Biochemist: The target is the cyclic-phosphate processing Receiver domain-containing protein: MKIYLDDERATPDGWHRAYWPEEVISHLQNGYVTEVSLDHDLGDDVHGTGYDVILWIEEAVALNGFIPPKIHVHSANSSAVAKMLAGVEAIERLAYSGQAFLSENRTDS

The starting nanobody, numbered sequentially along the chain, is: QLQLVESGGGLVQAGGSMRLSCAASRNISTDLMGWHRQAPGKQRELVAKIMHRGTSYADSVKGRFTISRDNTKNTVYLQMNSLKVEDTAVYYCAAFDGPSAEGYWGQGTQVTVSS

Co-folded model of the target and the binder:
């Protein structure tokens, strides 16, 4: 499943529409999401933003060994895009290198 | 570049409590932070870790130990309650910086639990 998180833009062909972060997170927890494309601004920042999905994925990778989907950012908010892309890079580093660091529960030598 | 300094270790009686602190040389709000321990004659093991608002614990310490973070003080804590002799170890603070993919360790603090 490919998920498109946006409150306004037309959903691309072959993507499942989500309006809020908790919908995306629910699908991620079920384990069949291969890609997400995230807007930041969803019309009510108190309810949530696309950044909440990125924070959740970081936690899941770091704490539970979650295998992250491919993550795209499609927001017009340039400062939000910058912070979201930094989070995507951190997710990739956690998934690739952080698991080895966390697995050092034993001392060889 | 990150330096970590543990404090708060010492001698405590079984059933007692102790809080460890780990002072970081920079903001750690985005780092994966954790505590490891190494008992005499054993391999170093993960005790607890914290990322953003989430935490995870080794089964041997669940319900007794709590990891927390104060980002305004660049400090991570390990609250240890209901201590057992088996908790005797050197405790190490650890950090993983996602963007740089770098891991960092403190020098450790000794915790000794007497019966």
């Amino acid at each position: 499943m490919k998920i498109y998180l946006d409150d306004e833009r037309a959903t691309p062909d072959g993507w499942h529409r989500a309006y809020w972060p908790e919908e995306v997170i629910s699908h991620l927890q079920n384990g069949y999401v291969t890609e997400v494309s995230l807007d930041h601004d969803l019309g009510d920042d108190v309810h949530g933003t696309g950044y909440d999905v990125i924070l959740w994925i970081e936690e899941a990778v770091a704490l539970n060994g979650f295998i992250p989907p491919k993550i795209h950012v499609h927001s017009a908010n340039s400062s939000a895009v910058a912070k979201m892309l930094a989070g995507v890079e951190a997710i990739e580093r956690l998934a690739y290198s952080g698991q080895a660091f966390l697995s050092e529960n034993r001392t060889d030598s | 570049q990150l330096q970590l300094v543990e404090s708060g270790g010492g001698l405590v009686q079984a059933g007692g409590s102790m809080r460890l602190s780990c002072a970081a040389s920079r903001n750690i709000s985005t780092d994966l932070m954790g505590w490891h321990r190494q008992a005499p004659g054993k391999q170093r093991e993960l005790v607890a870790k914290i990322m953003h608002r989430g935490t995870s614990y080794a089964d041997s310490v669940k319900g007794r130990f709590t990891i927390s973070r104060d980002n305004t003080k660049n400090t991570v804590y390990l609250q240890m309650n209901s201590l057992k002799v088996e908790d005797t170890a050197v405790y190490y603070c650890a950090a993983f910086d996602g963007p740089s993919a770098e891991g960092y360790w403190g020098q450790g603090t000794q915790v000794t639990v007497s019966s």

All structures and binding effects here are computed rather than measured. Is A101I predicted to be bad news for binding?

Structural biologist: Yes, it is. The binder's Ala101, in CDR3, rests against target Arg93. With isoleucine, the complex cannot be modelled reliably, so crowding by the larger side chain is only a guess. Alanine stays.

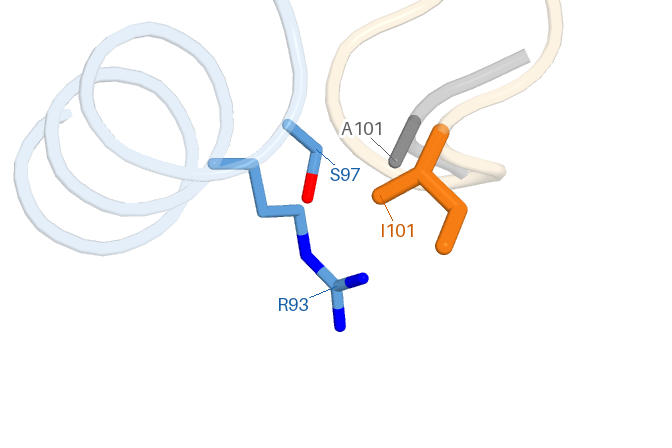
A101I is shown near target Arg93 and Ser97, with the old side chain gray, the new one orange and target residues blue. Dashes in these pictures mark polar contacts in a single prediction; the text goes by what most predictions agree on, which may be fewer bonds.

Biochemist: What is the expected affinity change for G54W?

Structural biologist: A large decrease, so glycine stays. The binder's Gly54, in CDR2, just grazes target Glu59 and Leu63. The variant has no trustworthy placement; tryptophan may not fit against that helix, or the loop may need glycine's flexibility.

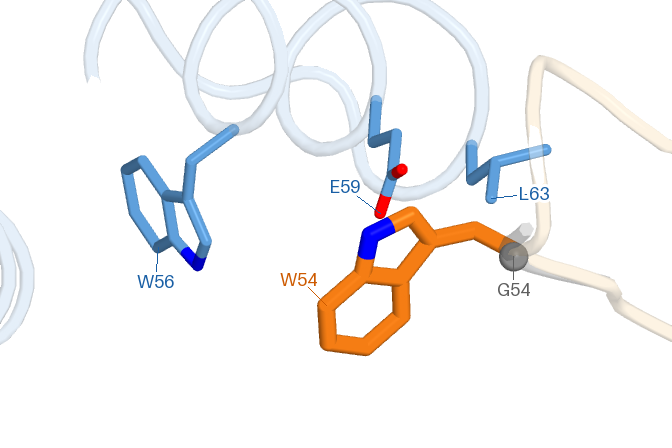
G54W is overlaid on the earlier pose, beside target Trp56, Glu59 and Leu63.

Biochemist: Relative to the working design, would G98D be expected to raise or lower binding?

Structural biologist: Neither, so it isn't kept. The binder's Gly98, in CDR3, hardly reaches target Ala90 and Arg93. Aspartate meets Ala90 and makes a salt bridge and a backbone hydrogen bond with Arg93. The cost of stripping water from its charge may cancel those gains.

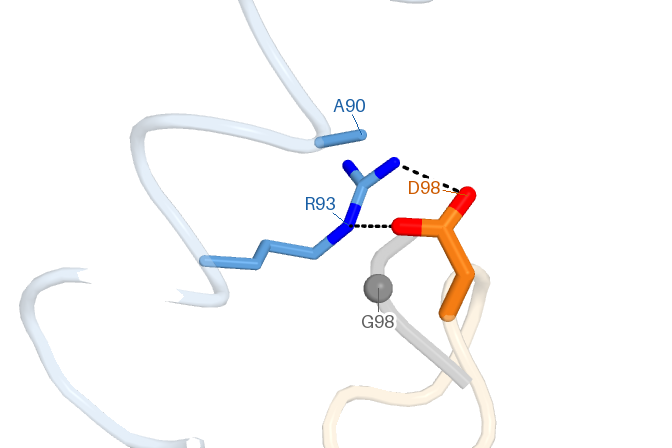
G98D is shown with target Ala90 and Arg93.

Biochemist: Does M51Y leave binding unchanged?

Structural biologist: No, predicted binding goes up, and M51Y enters the working design. The binder's Met51, in CDR2, lies against target Glu58, Glu59, Ala62 and Leu63. Tyrosine gives up Glu59, reaches target Leu94 and hydrogen-bonds to Glu58. A ring with a polar tip seems to suit this partly greasy, partly acidic patch, although binder His52 loses its packing.

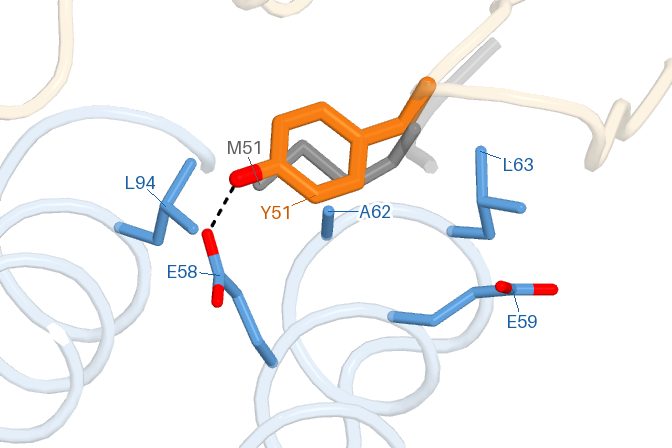
M51Y is shown among target Glu58, Glu59, Ala62, Leu63 and Leu94.

Biochemist: In your opinion, does G98V push affinity up or down?

Structural biologist: Sharply up in the prediction, and it is carried forward. Where the binder's glycine only brushes target Arg93, valine nestles against target Ala90 and Leu94. Given aspartate's neutral result, covering this helical surface with a nonpolar group appears more useful than pairing charges.

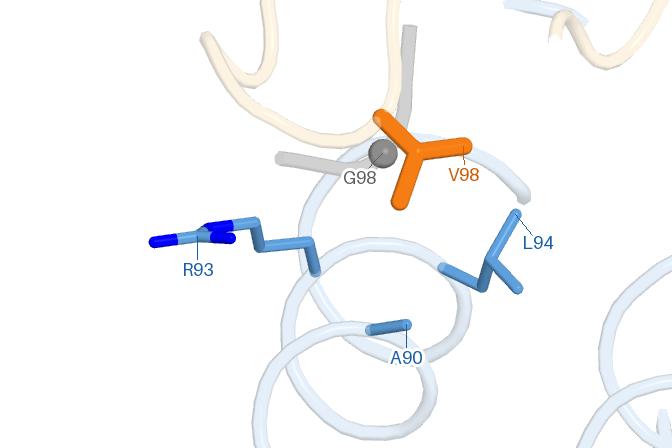
G98V is shown beside target Ala90, Arg93 and Leu94.

Biochemist: Tell me what S56N does to affinity.

Structural biologist: It leaves computed affinity about the same, so serine stays. The binder's Ser56, in CDR2, touches target Leu63 and hydrogen-bonds to its backbone. Asparagine does likewise and adds a hydrogen bond to target Asn64, perhaps merely replacing one to water. The binder's like-charged Arg44 and Arg106 also draw close.

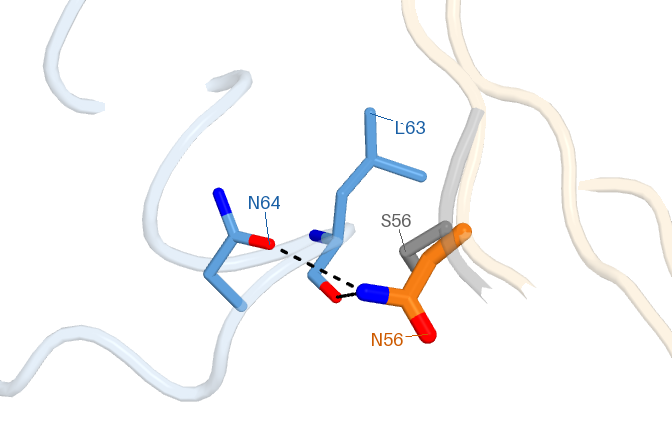
S56N is shown with target Leu63 and Asn64.

Biochemist: Is F96L bad news for binding?

Structural biologist: Yes, modelled binding weakens, and phenylalanine stays. The binder's Phe96, in CDR3, spans target Arg93, Leu94, Ser97, Gly98 and Phe101, where a helix gives way to a loop. Leucine retains only Ser97, and new contacts elsewhere apparently cannot replace the broad ring.

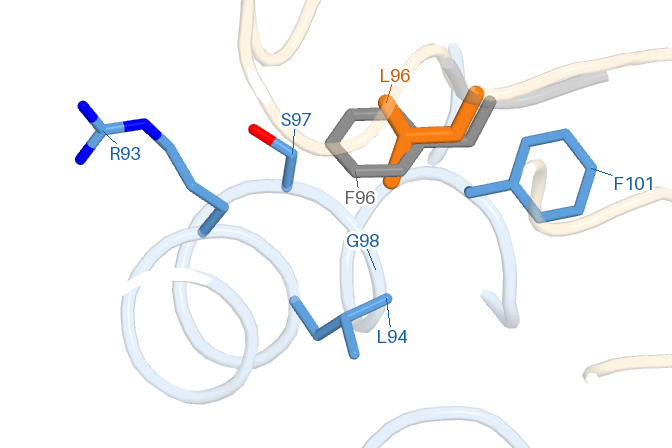
F96L is shown among target Arg93, Leu94, Ser97, Gly98 and Phe101.

Biochemist: What affinity change is expected for K49M?

Structural biologist: None to speak of, so lysine remains. The binder's Lys49, in CDR2, lies along target Leu63 and Leu102 and hydrogen-bonds to the backbone of target Ala62. Methionine keeps the packing without that bond, suggesting that the long chain matters more than the charge.

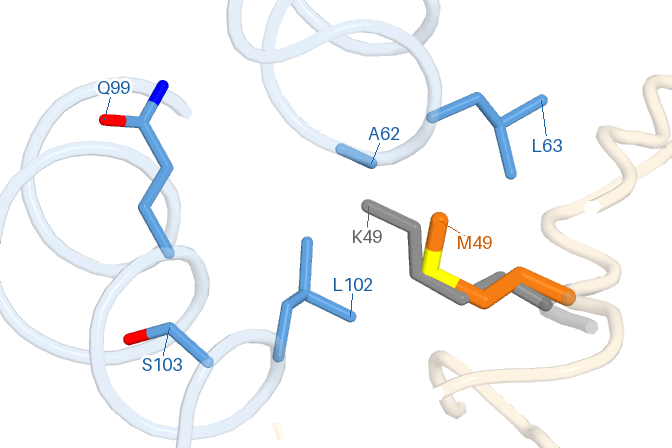
K49M is shown near target Ala62, Leu63 and Leu102.

Biochemist: Would Y51L be expected to raise or lower binding against the working design?

Structural biologist: Lower it, most likely, so it is set aside. Leucine still touches target Glu58 and Leu94, but loses tyrosine's hydrogen bond to Glu58 and its contact with Ala62 and Leu63. Binder His52 regains contacts, seemingly without making up for the missing ring and hydroxyl.

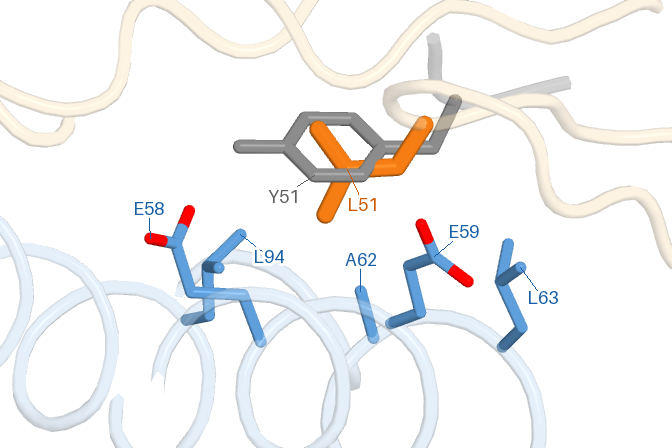
Y51L is shown with target Glu58, Ala62, Leu63 and Leu94.

Biochemist: Does Y51R leave binding as it is?

Structural biologist: No, predicted binding falls steeply, and tyrosine stays. Arginine could in principle pair with target Glu58, but no dependable pose emerges to explain the result. Its charge may sit poorly against target Ala62, Leu63 and Leu94, which tyrosine covers.

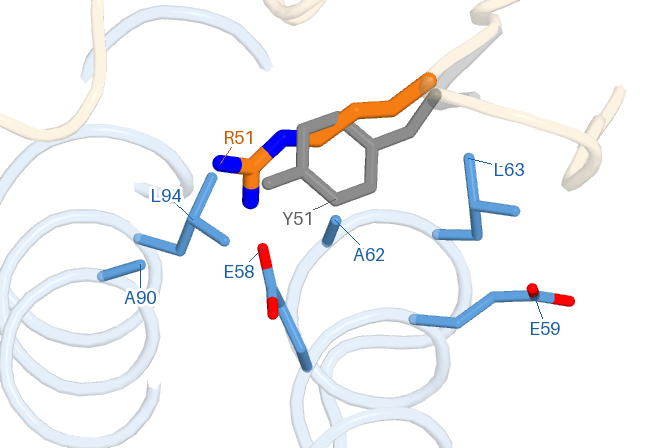
Y51R is overlaid on the earlier pose, among target Glu58, Ala62, Leu63 and Leu94.

Biochemist: Which way do you think S56I pushes affinity?

Structural biologist: Neither direction, by the prediction, so serine remains. Isoleucine keeps the contact with target Leu63 but drops the hydrogen bond to its backbone. Together with asparagine's result, that suggests a tolerant position.

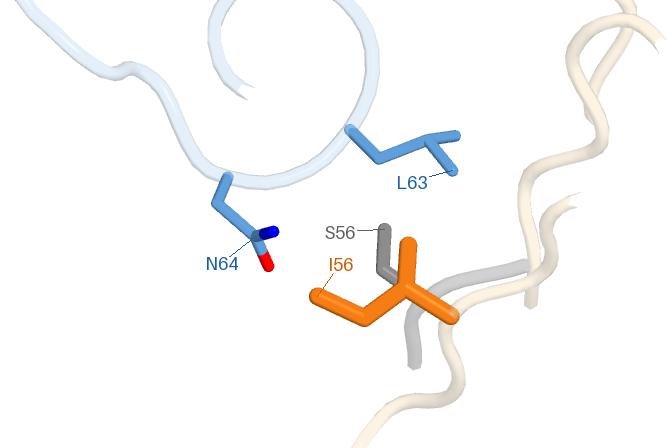
S56I is shown beside target Leu63 and Asn64.

Biochemist: Tell me what G103D does to affinity for the target.

Structural biologist: It raises predicted affinity and joins the working design. The binder's Gly103, in CDR3, scarcely meets target Phe101. Aspartate lies against the target loop at Gly98, Gln99 and Ala100, hydrogen-bonding to the backbone of the latter two, as carboxylates readily do with backbone NH groups. The pose shifts too: binder His36 bonds to the Ala100 backbone, and binder Leu46 and Lys49 reach Phe101, with Lys49 leaving target Leu102.

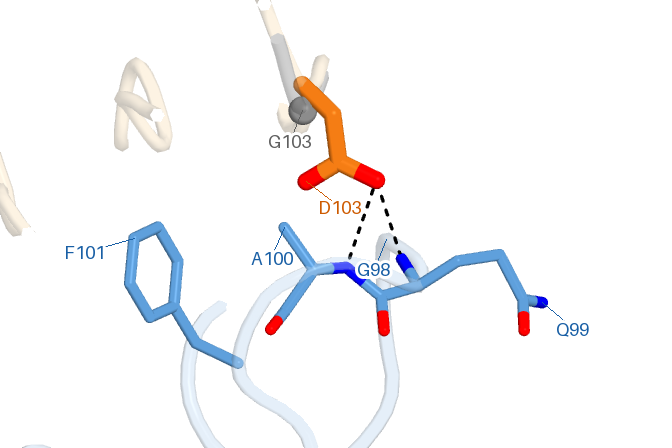
G103D is shown with target Gly98, Gln99, Ala100 and Phe101.

Biochemist: Would D103A be bad news for binding?

Structural biologist: Yes, computed binding drops, so aspartate stays. Alanine touches target Phe101, but its methyl cannot hydrogen-bond to the loop. The pose shifts, and binder His36 loses its bond to target Ala100, supporting the idea that aspartate anchors this arrangement.

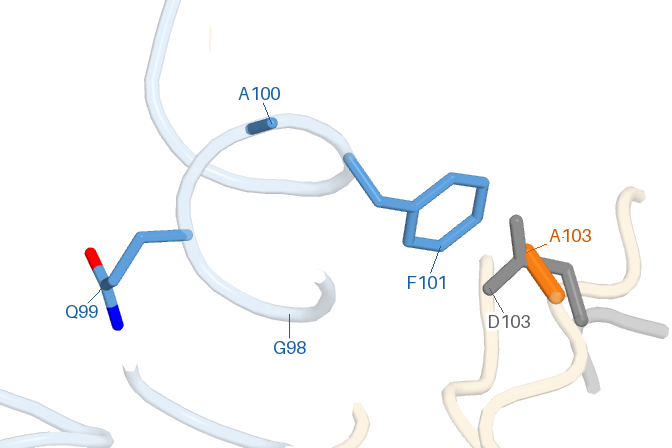
D103A is shown beside target Gly98, Gln99, Ala100 and Phe101.

Biochemist: What is the expected affinity change for F96I?

Structural biologist: A large decrease, so it isn't adopted. Isoleucine keeps target Ser97 and Phe101 but loses Arg93, Leu94 and Gly98. Binder His36 and Asp103 also lose hydrogen bonds to the target loop, so the ring may help position other contacts.

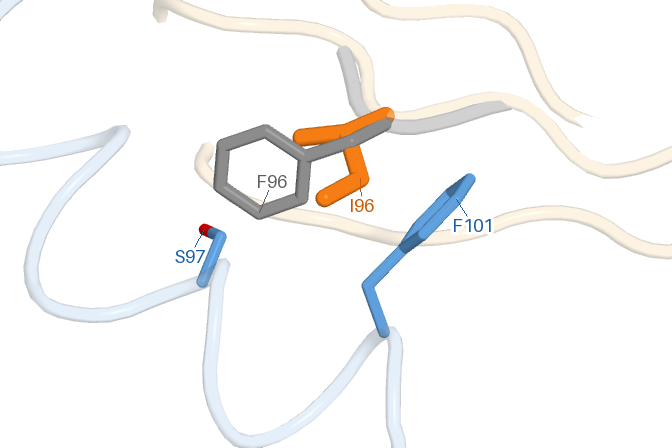
F96I is shown near target Ser97 and Phe101, with the old binder overlaid on the new pose.

Biochemist: Compared with the working design, should K49N raise or lower predicted binding?

Structural biologist: Lower it, most likely, and lysine stays. The binder's Lys49 now hydrogen-bonds to the backbone of target Ala62 and Leu63 and leans on Leu63 and Phe101. Asparagine only skims them, probably because it is too short, and the hold on the target loop also loses contacts.

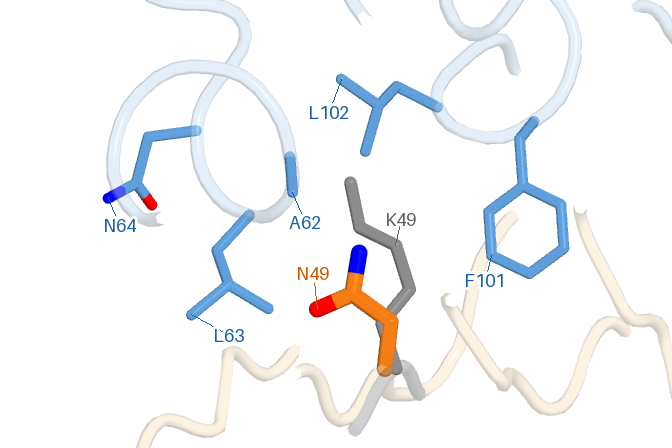
K49N is shown among target Ala62, Leu63, Phe101 and Leu102.

Biochemist: Does F96R leave binding unchanged?

Structural biologist: No, modelled binding goes far down, so phenylalanine remains. The ring's packing gives way to glancing contact with target Gly98 and Phe101, the pose shifts, and hydrogen bonds to the loop are lost. A positive charge near target Arg93 may add to the penalty.

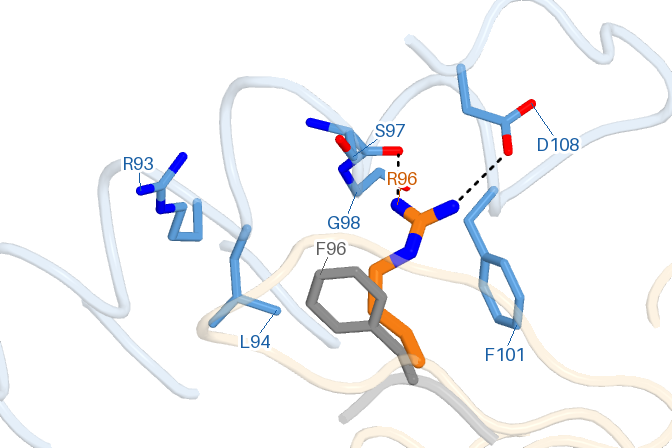
F96R is shown with target Arg93, Leu94, Ser97, Gly98 and Phe101.

Biochemist: In your view, does K49I push affinity up or down?

Structural biologist: Far down in the prediction, so lysine is retained. Isoleucine still meets target Leu63 and Phe101 but loses the backbone hydrogen bonds, while binder Leu32, His36 and Asp103 lose contacts. Methionine is tolerated without such bonds, so branching may be the problem, though that comparison involves an earlier working design.

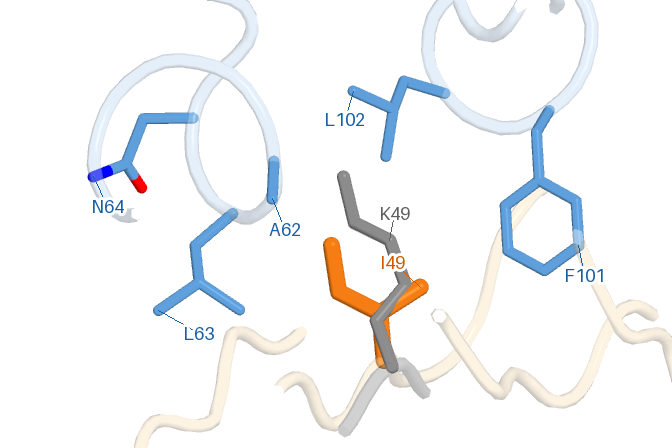
K49I is shown near target Ala62, Leu63, Phe101 and Leu102.

Biochemist: Which design comes out best overall?

Structural biologist: The one carrying M51Y, G98V and G103D, which has a confidently modelled interface and is predicted to bind far better than the start: QLQLVESGGGLVQAGGSMRLSCAASRNISTDLMGWHRQAPGKQRELVAKIYHRGTSYADSVKGRFTISRDNTKNTVYLQMNSLKVEDTAVYYCAAFDVPSAEDYWGQGTQVTVSS

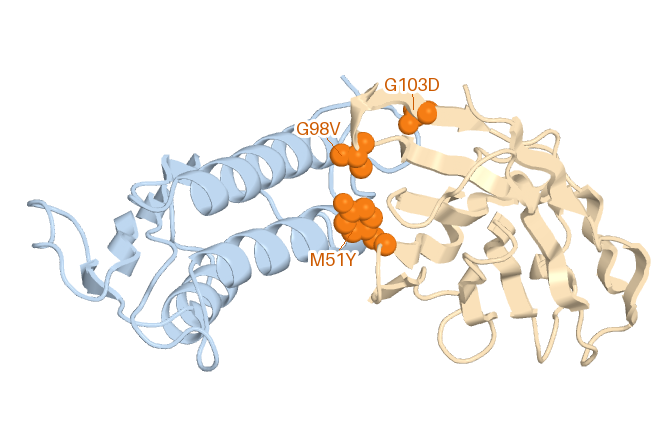
The final complex is shown with the target pale blue, the binder pale orange and side chains that differ from the start as orange spheres.

Biochemist: What does this target want from a binder?

Structural biologist: The predictions favor nonpolar coverage of its helices and hydrogen bonds to its loop backbone. On the binder, that means tyrosine at 51 for target Glu58 and the adjoining hydrophobic patch, phenylalanine at 96 across the helix-loop junction, a small hydrophobe like valine at 98 against target Ala90 and Leu94, and aspartate at 103 for the backbone of target Gln99 and Ala100. Binder position 49 seems to need a long, unbranched chain, while 56 is forgiving.

They disfavor enlarging binder Gly54 to tryptophan or Ala101 to isoleucine, replacing the rings at 51 and 96 with aliphatic or positive side chains, putting a short or branched residue at 49, and removing the carboxylate at 103.